Client: The target is acetyl-CoA carboxylase from Lactobacillus paracollinoides, possibly a single domain of it: MTKDVQLILERLQPFFKQRSQTRYWLQITDNHYGQTYNVFFNYQRKWHRLKSQPLHTLNTYNLADLEAIVTELQTLTKLTIDYVGFGEQVWPNRQQRIQRKPHGYE

The starting design is a 91-residue minibinder: SKEEEKIYKKLKKELKKFVEKFLKDGPSKEEIITFLKSYIFNFAEKHGLPAVIIPEDSKDGTVKLYVGDEDNEEEEINEEDYHVTLTVNFN

Here is the predicted structure of the unmutated complex.
Amino acid sequence: MTKDVQLILERLQPFFKQRSQTRYWLQITDNHYGQTYNVFFNYQRKWHRLKSQPLHTLNTYNLADLEAIVTELQTLTKLTIDYVGFGEQVWPNRQQRIQRKPHGYE
Amino acid sequence: SKEEEKIYKKLKKELKKFVEKFLKDGPSKEEIITFLKSYIFNFAEKHGLPAVIIPEDSKDGTVKLYVGDEDNEEEEINEEDYHVTLTVNFN
């Protein structure tokens, strides 16, 4: 398990609580100014405001490394991952455009 | 603490400065929220401070962000309960 994935899962554990009518998802942002990929735990109770909890800043700013991290992370959690700030970027291995994921229940 | 308050005040000043520059690029509201969240994250992480972010897209063409502690579960926003409140105007 990569260090970044390990830290994300460890930091996620205390925030992932069973709450009625609450959506949870991960959000990864491409921060062009800071040259970082930032991972947030987003949660929203029905009829309440969205809250973004900072989880982890990746130890790399390389898209191929991000792709590997996300691929591993997706085998270890069922949380939806939303990608924001990637513009027209394409996953280097998958050769697919990085797409925003709609905020829906899954 | 007073030292933490000074750090959050510095964050607010830096956010305002970056917003002024970023608005010149004509960003969408989502782009502004995303940039500000990431900036706040990097800043708070550097200083070891809590930074739960609550974005609000107002109908009057503004974006507001509230920065607080992990367990702020209030339905109504009382700005006194947050370390930073930032309003971005798209004029």
């Amino acid at each position: 398990m990569t260090k970044d994935v390990q830290l994300i899962l460890e930091r996620l554990q205390p925030f992932f609580k069973q709450r009625s009518q609450t959506r949870y998802w991960l959000q990864i942002t491409d921060n062009h100014y800071g040259q970082t990929y930032n991972v947030f735990f987003n949660y929203q109770r029905k009829w309440h405001r969205l809250k973004s909890q900072p989880l982890h800043t990746l130890n790399t700013y390389n898209l191929a490394d991000l792709e590997a991290i996300v691929t591993e992370l997706q085998t270890l959690t069922k949380l939806t991952i939303d990608y924001v700030g990637f513009g027209e970027q394409v996953w280097p291995n998958r050769q697919q455009r990085i797409q925003r994921k709609p905020h829906g229940y899954e | 603490s007073k030292e933490e308050e000074k750090i959050y005040k510095k964050l607010k000043k830096e956010l305002k400065k970056f917003v002024e520059k970023f608005l010149k690029d004509g960003p969408s509201k989502e782009e502004i929220i995303t940039f500000l969240k990431s900036y706040i994250f990097n800043f708070a992480e550097k200083h070891g401070l809590p930074a739960v972010i609550i974005p609000e897209d107002s109908k009057d063409g503004t974006v507001k962000l509230y920065v607080g502690d992990e367990d702020n579960e209030e339905e109504e926003i009382n700005e006194e309960d947050y370390h930073v409140t930032l309003t971005v105007n798209f004029n």

Where do they meet?

Consultant: The binder's second helix lies across a target sheet that includes Thr29, Asn38 and Phe40, and its first helix reaches target Tyr33. Its first strand pairs with the target backbone at Ser52, and a binder loop runs beside target His48 to Lys51. None of these binders has been made or assayed, so every structure and outcome is a prediction.

Client: The first variant changes binder serine 38 to arginine, valine 52 to arginine and glutamate 56 to aspartate. Ser38, in the second helix, meets target Thr29 and Asn31. In the strand, Val52 grazes the target, and Glu56 forms a salt bridge with target Arg49.

Consultant: This is expected to be a far weaker binder. No reliable bound arrangement emerges, so there are no new contacts to interpret. Arginine may be too bulky at 38 or 52, but the mutations cannot be separated.

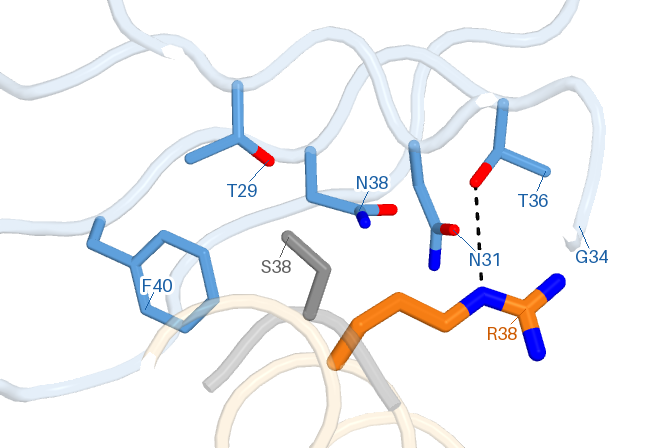
Serine 38 to arginine near target Thr29 and Asn31, with the old side chain gray, the new one orange and target residues blue. Dashes in these pictures mark polar contacts in a single prediction; a bond that most other predictions lack is treated as absent in the text.

Client: What about isoleucine 54 to asparagine with glutamate 75 to arginine? Ile54 rests against target Arg49 and Lys51, and the loop's Glu75 against target His48.

Consultant: The pair is predicted to be harmless, with no gain, so the starting design stays. Both new side chains only skim the target, though a new salt bridge from binder Glu74 to target Lys51 may compensate.

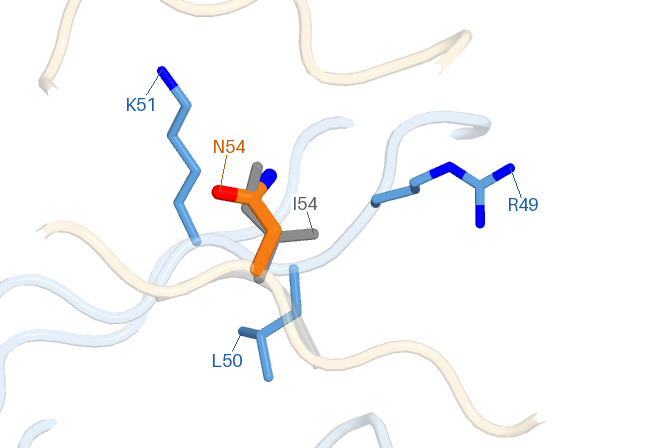
Isoleucine 54 to asparagine, beside target Arg49, Leu50 and Lys51.

Client: And phenylalanine 35 to arginine with phenylalanine 41 to arginine, both in the second helix? Phe35 touches target Tyr33, while Phe41 covers target Asn38, Phe40 and Pro54 to His56.

Consultant: That is predicted to be very harmful. The arginines keep those neighbors, and Arg41 hydrogen-bonds to the backbone of target Leu55, but it also approaches target Arg11. Charge repulsion and lost aromatic packing are plausible costs.

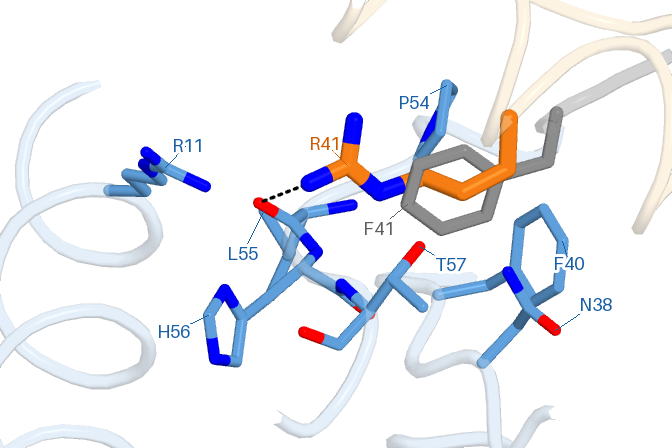
Phenylalanine 41 to arginine, with target Arg11, Phe40 and Leu55.

Client: Suppose we change that same phenylalanine 41 to lysine, with glutamate 70 to lysine and glutamate 75 to histidine. These loop glutamates touch target Phe15 and His48, respectively.

Consultant: This is expected to be a stronger binder and becomes the best design so far. Lys41 retains much of the packing and hydrogen-bonds to target Asn38 and Thr57. Lys70 adds a backbone hydrogen bond to target Lys51, and His75 bonds to target Trp47 and Arg49. The gain could come from the helix, the loop or both.

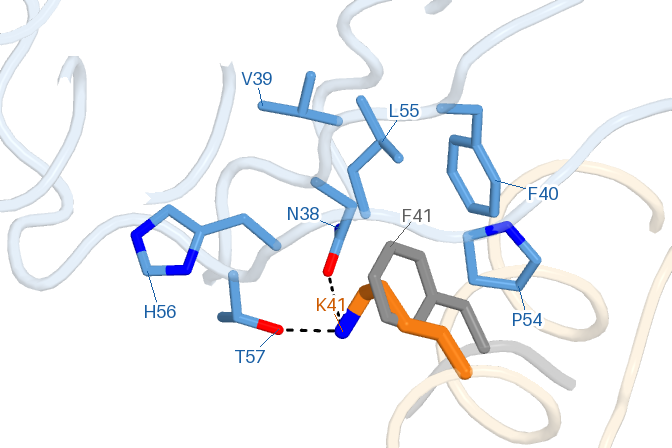
Phenylalanine 41 to lysine, with target Asn38, Phe40 and Thr57.

Client: From there, how about lysine 41 to phenylalanine, giving up those hydrogen bonds, plus proline 55 to glutamine? Pro55 sits against target Leu50.

Consultant: Together they are predicted to be helpful, and both carry forward. Phe41 again covers target Phe40 and Pro54, while Gln55 pairs backbone to backbone with target Leu50. Proline lacks a backbone amide hydrogen, so replacing it probably extends the strand pairing.

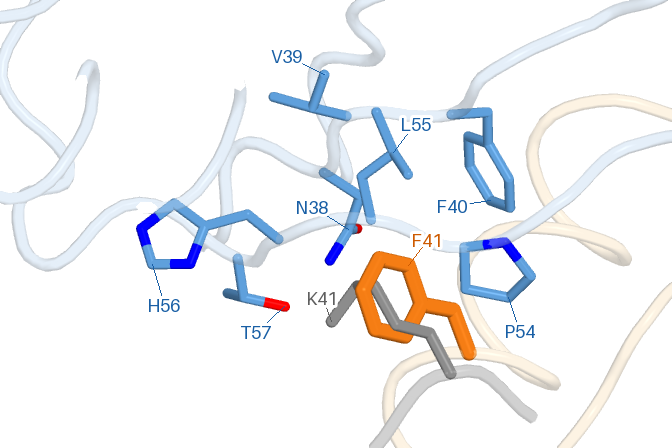
Lysine 41 to phenylalanine, with target Asn38, Phe40 and Pro54.

Client: Next are phenylalanine 22 to leucine and valine 52 to leucine. Phe22, in the first helix, touches target Tyr33, and Val52 hardly reaches target Ser52 to Pro54.

Consultant: A stronger binder is expected, making this the best design so far. Leu52 settles against target Gln53. Leu22 keeps contact with target Tyr33, now joined by binder Lys21 and Asp25. The smaller residue may let the helix fit around that ring, though either mutation could be responsible.

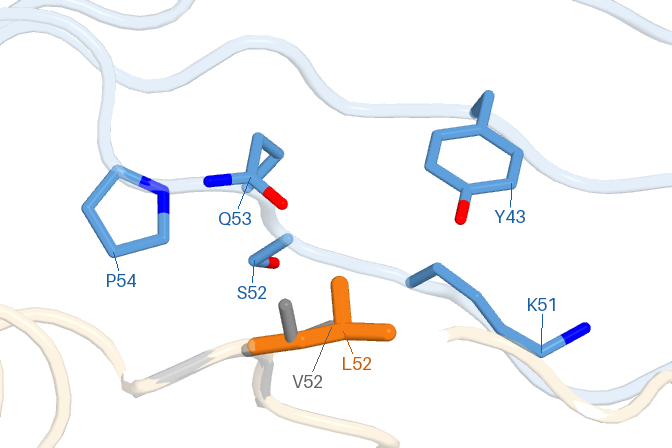
Valine 52 to leucine, beside target Ser52, Gln53 and Pro54.

Client: What of phenylalanine 41 to tyrosine with asparagine 42 to serine? Phe41 spans its patch around target Phe40, and Asn42 hydrogen-bonds to target Thr36 and Asn38.

Consultant: They are predicted to be harmful. Tyr41 covers only target Phe40 and Pro54, and Ser42 seems too short to keep asparagine's bonds, which may loosen the helix.

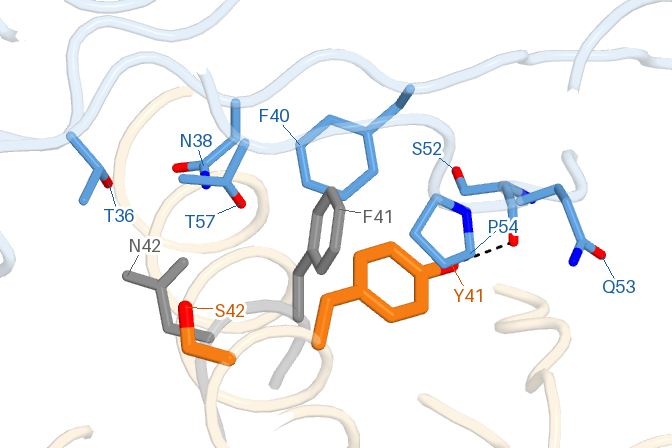
Phenylalanine 41 to tyrosine and asparagine 42 to serine, with target Thr36, Asn38 and Phe40.

Client: Another variant combines asparagine 42 to serine with leucine 22 to tryptophan and isoleucine 54 to glutamine. Besides Asn42's bonds, this involves Leu22 on target Tyr33 and Ile54 on target Arg49 and Lys51.

Consultant: Expect a much weaker binder. Gln54 gains a hydrogen bond to target Arg49, but Ser42 again loses its bonds. Trp22 touches target Tyr33 while binder Phe18, Lys21 and Asp25 all leave it, suggesting that the large ring crowds them out.

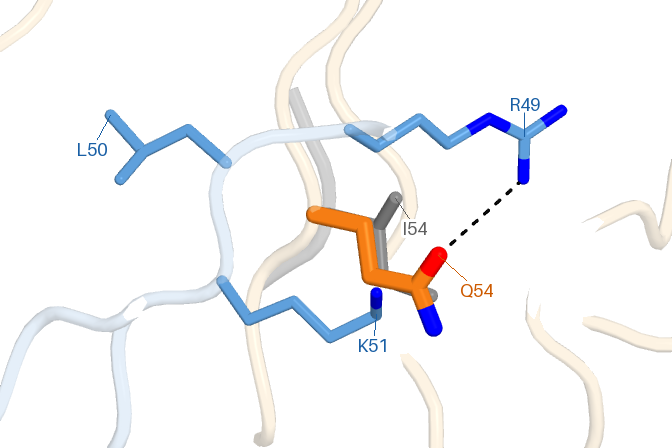
Isoleucine 54 to glutamine, beside target Arg49 and Lys51.

Client: How does phenylalanine 41 to tryptophan fare with histidine 75 to asparagine? Phe41 lies on the target's Phe40 patch, and His75 bonds through its backbone to target Arg49.

Consultant: This is predicted to be harmless, but is not kept. Trp41 still covers target Phe40 and Pro54 and hydrogen-bonds to target Thr57, perhaps offsetting its narrower packing. Asn75 preserves the backbone bond.

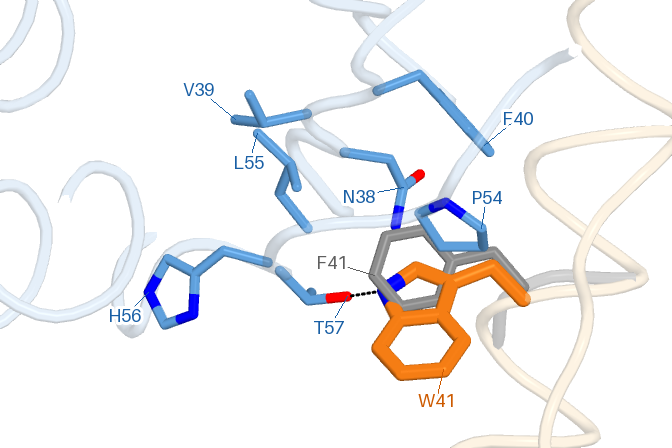
Phenylalanine 41 to tryptophan, with target Phe40, Pro54 and Thr57.

Client: And aspartate 25 to glutamine with isoleucine 53 to asparagine? Asp25 hydrogen-bonds to target Tyr33, and Ile53 pairs with the backbone of target Ser52.

Consultant: Predicted binding stays about level, so neither carries forward. Gln25 lets go, while Asn53 bonds to target Tyr43 and Gln53. The backbone pairing passes to binder Ile54, so the strand appears able to adjust.

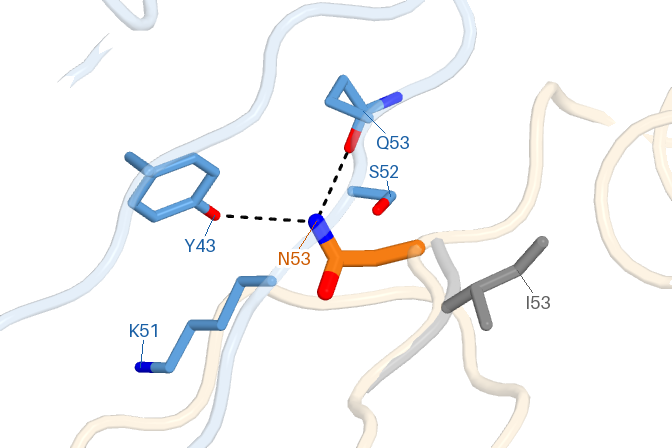
Isoleucine 53 to asparagine near target Tyr43 and Gln53, with the old binder overlaid on the new pose.

Client: Consider threonine 34 to alanine, lysine 37 to methionine and aspartate 71 to glutamate. Thr34 touches target Thr29 and Val84, Lys37 meets target Phe40 and Ser52, and Asp71 engages target Tyr43 and Lys51.

Consultant: The set is predicted to be harmless, leaving the best design so far in place. Ala34 keeps target Val84, Met37 keeps target Phe40, and Glu71 keeps both neighbors but loses a salt bridge to target Lys51. The lost polar contacts seem dispensable here.

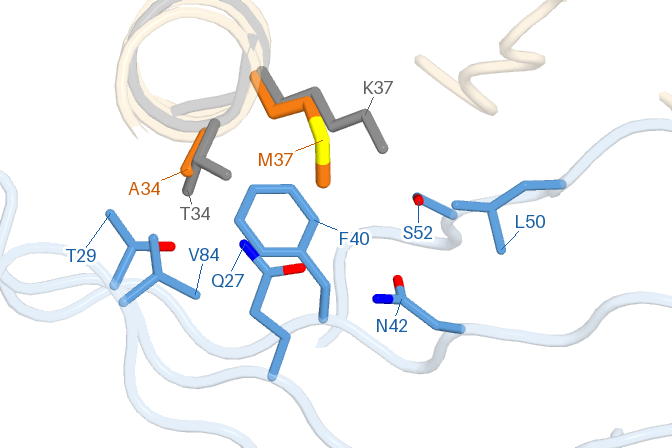
Lysine 37 to methionine and threonine 34 to alanine, with target Phe40, Ser52 and Val84.

Client: What happens with phenylalanine 18 to asparagine and glutamine 55 to isoleucine? Phe18 leans on target Tyr33, and Gln55 pairs with target Leu50.

Consultant: The result is expected to be a far weaker binder. Ile55 maintains the pairing, but Asn18 has no lasting contact, and binder Lys21, Leu22 and Asp25 also lose target Tyr33. That points toward the missing phenylalanine, without isolating it.

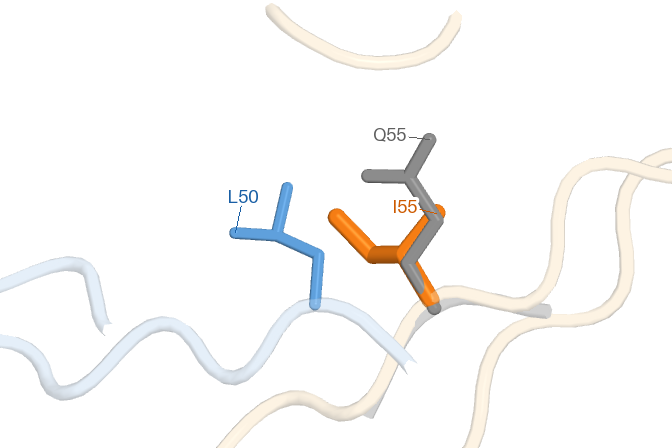
Glutamine 55 to isoleucine, beside target Leu50.

Client: Then phenylalanine 41 to isoleucine with leucine 52 to aspartate? Phe41 covers its broad patch on the sheet, and Leu52 touches target Gln53.

Consultant: This combination is predicted to be harmful. Ile41 reaches only target Phe40 and Pro54, while Asp52 stays against target Gln53. Reduced packing without a compensating bond at 41, or the cost of shielding a charge from water at 52, could explain it.

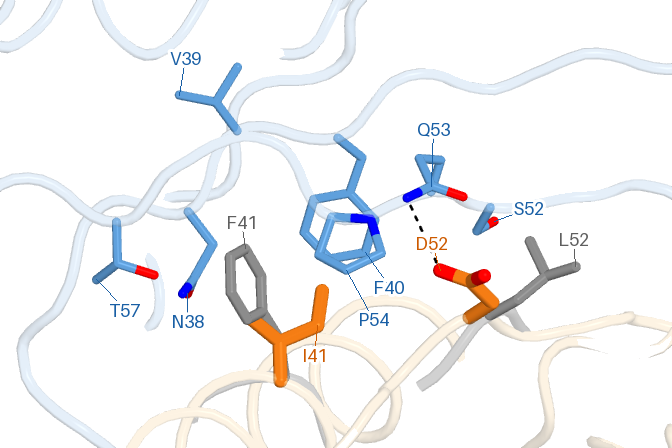
Phenylalanine 41 to isoleucine and leucine 52 to aspartate, with target Phe40, Gln53 and Pro54.

Client: How about isoleucine 54 to threonine and aspartate 81 to tyrosine? Ile54 lies against target Arg49 and Lys51, while Asp81, in a loop, has no consistent target partner.

Consultant: They are expected to be harmless, and are not adopted. Thr54 keeps both contacts and Tyr81 gains none, which fits the lack of change, although binder His75 loses its bond to target Arg49.

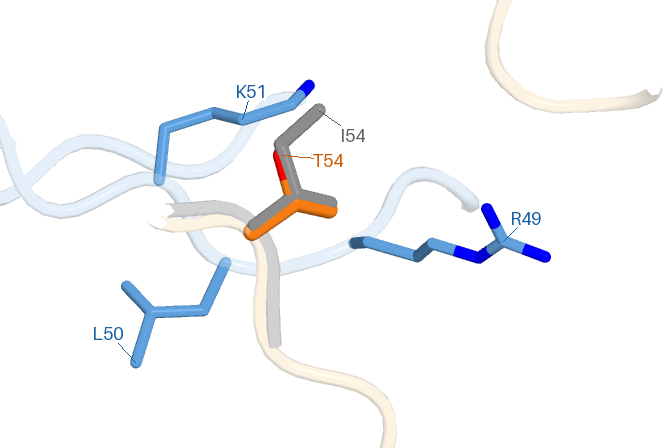
Isoleucine 54 to threonine, beside target Arg49 and Lys51.

Client: Now take lysine 37 to phenylalanine, isoleucine 54 to alanine and histidine 75 to aspartate. Lys37 hydrogen-bonds to target Ser52, and the other two both contact target Arg49.

Consultant: A weaker binder is expected. Phe37 lies on target Phe40 and Ser52 without the hydrogen bond, and Ala54 and Asp75 scarcely reach the target. Similar losses are tolerated in other variants, so they may add up here.

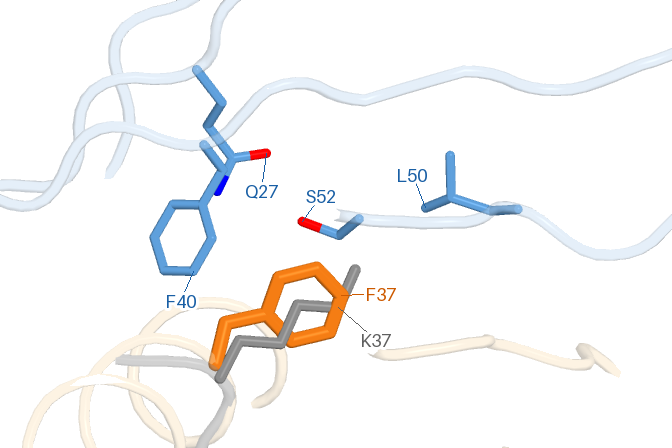
Lysine 37 to phenylalanine, with target Phe40 and Ser52.

Client: What about serine 38 to lysine with glutamine 55 to methionine? Ser38 touches target Asn31 and bonds to target Asn38, and Gln55 pairs with target Leu50.

Consultant: This is predicted to be severely harmful. Met55 keeps the backbone bond and Lys38 presses against both asparagines, but binder Phe18, Lys21 and Asp25 lose target Tyr33. A long side chain at 38 may displace the helices, consistent with the earlier arginine variant.

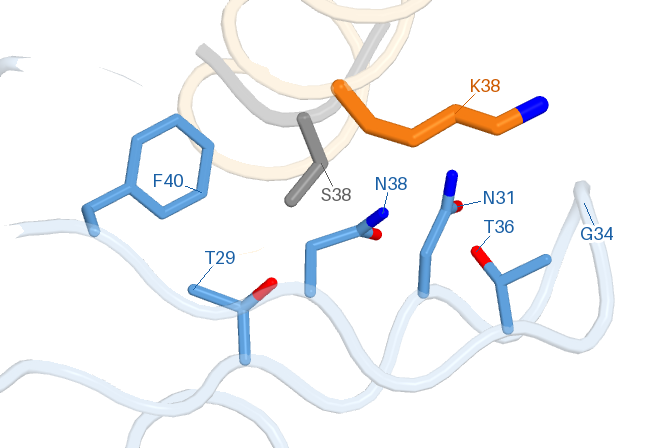
Serine 38 to lysine, with target Asn31 and Asn38.

Client: And phenylalanine 41 to asparagine with glutamate 56 to arginine? That replaces the ring on target Phe40 and the salt bridge to target Arg49.

Consultant: The pair is predicted to be harmless, though no improvement. Asn41 touches target Phe40 and Pro54 and bonds to target Asn38 and Thr57, while Arg56 pairs with the backbone of target Leu50. These hydrogen bonds may replace what is lost.

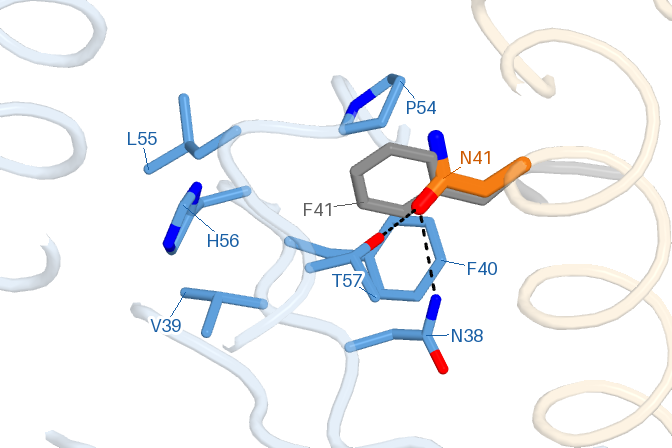
Phenylalanine 41 to asparagine, with target Asn38, Phe40 and Thr57.

Client: What follows from glutamate 30 to histidine, asparagine 42 to arginine and isoleucine 77 to valine? Glu30 sits near the like-charged target Asp82, Asn42 bonds to target Thr36 and Asn38, and Ile77 touches target Arg49.

Consultant: The binder is expected to be about as strong as before. His30 meets target Val84, Arg42 rests on target Thr36, and Val77 only brushes target Arg49. Relief of charge repulsion may balance the lost bonds.

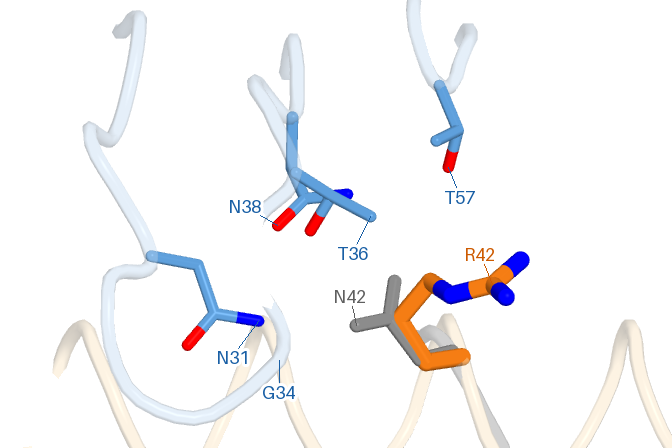
Asparagine 42 to arginine, with target Thr36 and Asn38.

Client: Which design comes out best overall?

Consultant: The one carrying phenylalanine 22 to leucine, valine 52 to leucine, proline 55 to glutamine, glutamate 70 to lysine and glutamate 75 to histidine. Its interface is modelled with confidence, and it is expected to be a far stronger binder than the start. Its sequence is: SKEEEKIYKKLKKELKKFVEKLLKDGPSKEEIITFLKSYIFNFAEKHGLPALIIQEDSKDGTVKLYVGDKDNEEHEINEEDYHVTLTVNFN

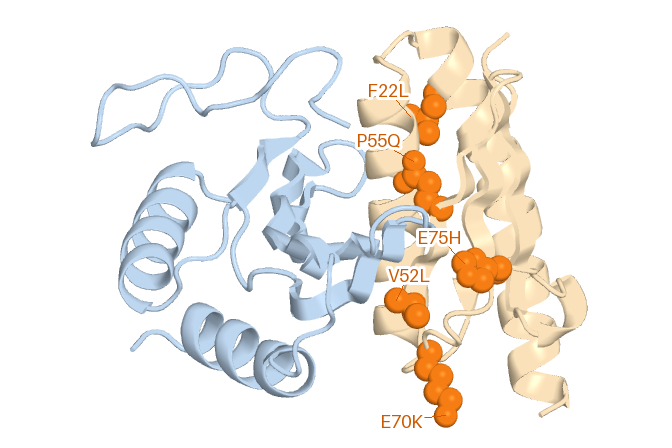
The final complex, with the target pale blue, the binder pale orange and side chains that differ from the start as orange spheres.

Client: So what does this target want from a binder?

Consultant: The mutations come in groups, so single-position preferences are inferences. The predictions favor hydrophobic packing around target Tyr33 from binder Phe18, Leu22 and Phe35. In the binder's second helix, they favor a small Ser38 and a residue at 42 long enough to reach target Thr36, such as asparagine. Position 41 suits phenylalanine, or a side chain that touches target Phe40 and Pro54 while bonding to target Thr57.

Along the binder's strand, they favor leucine at 52 and backbone pairing with target Ser52 and Leu50, which argues against proline at 55. Lys70 and His75 suit the loop, while position 54 and individual salt bridges are more forgiving. The predictions advise against long, positive side chains at 38, charge at 52, serine at 42, arginines at both 35 and 41, and changes that draw the first helix away from target Tyr33.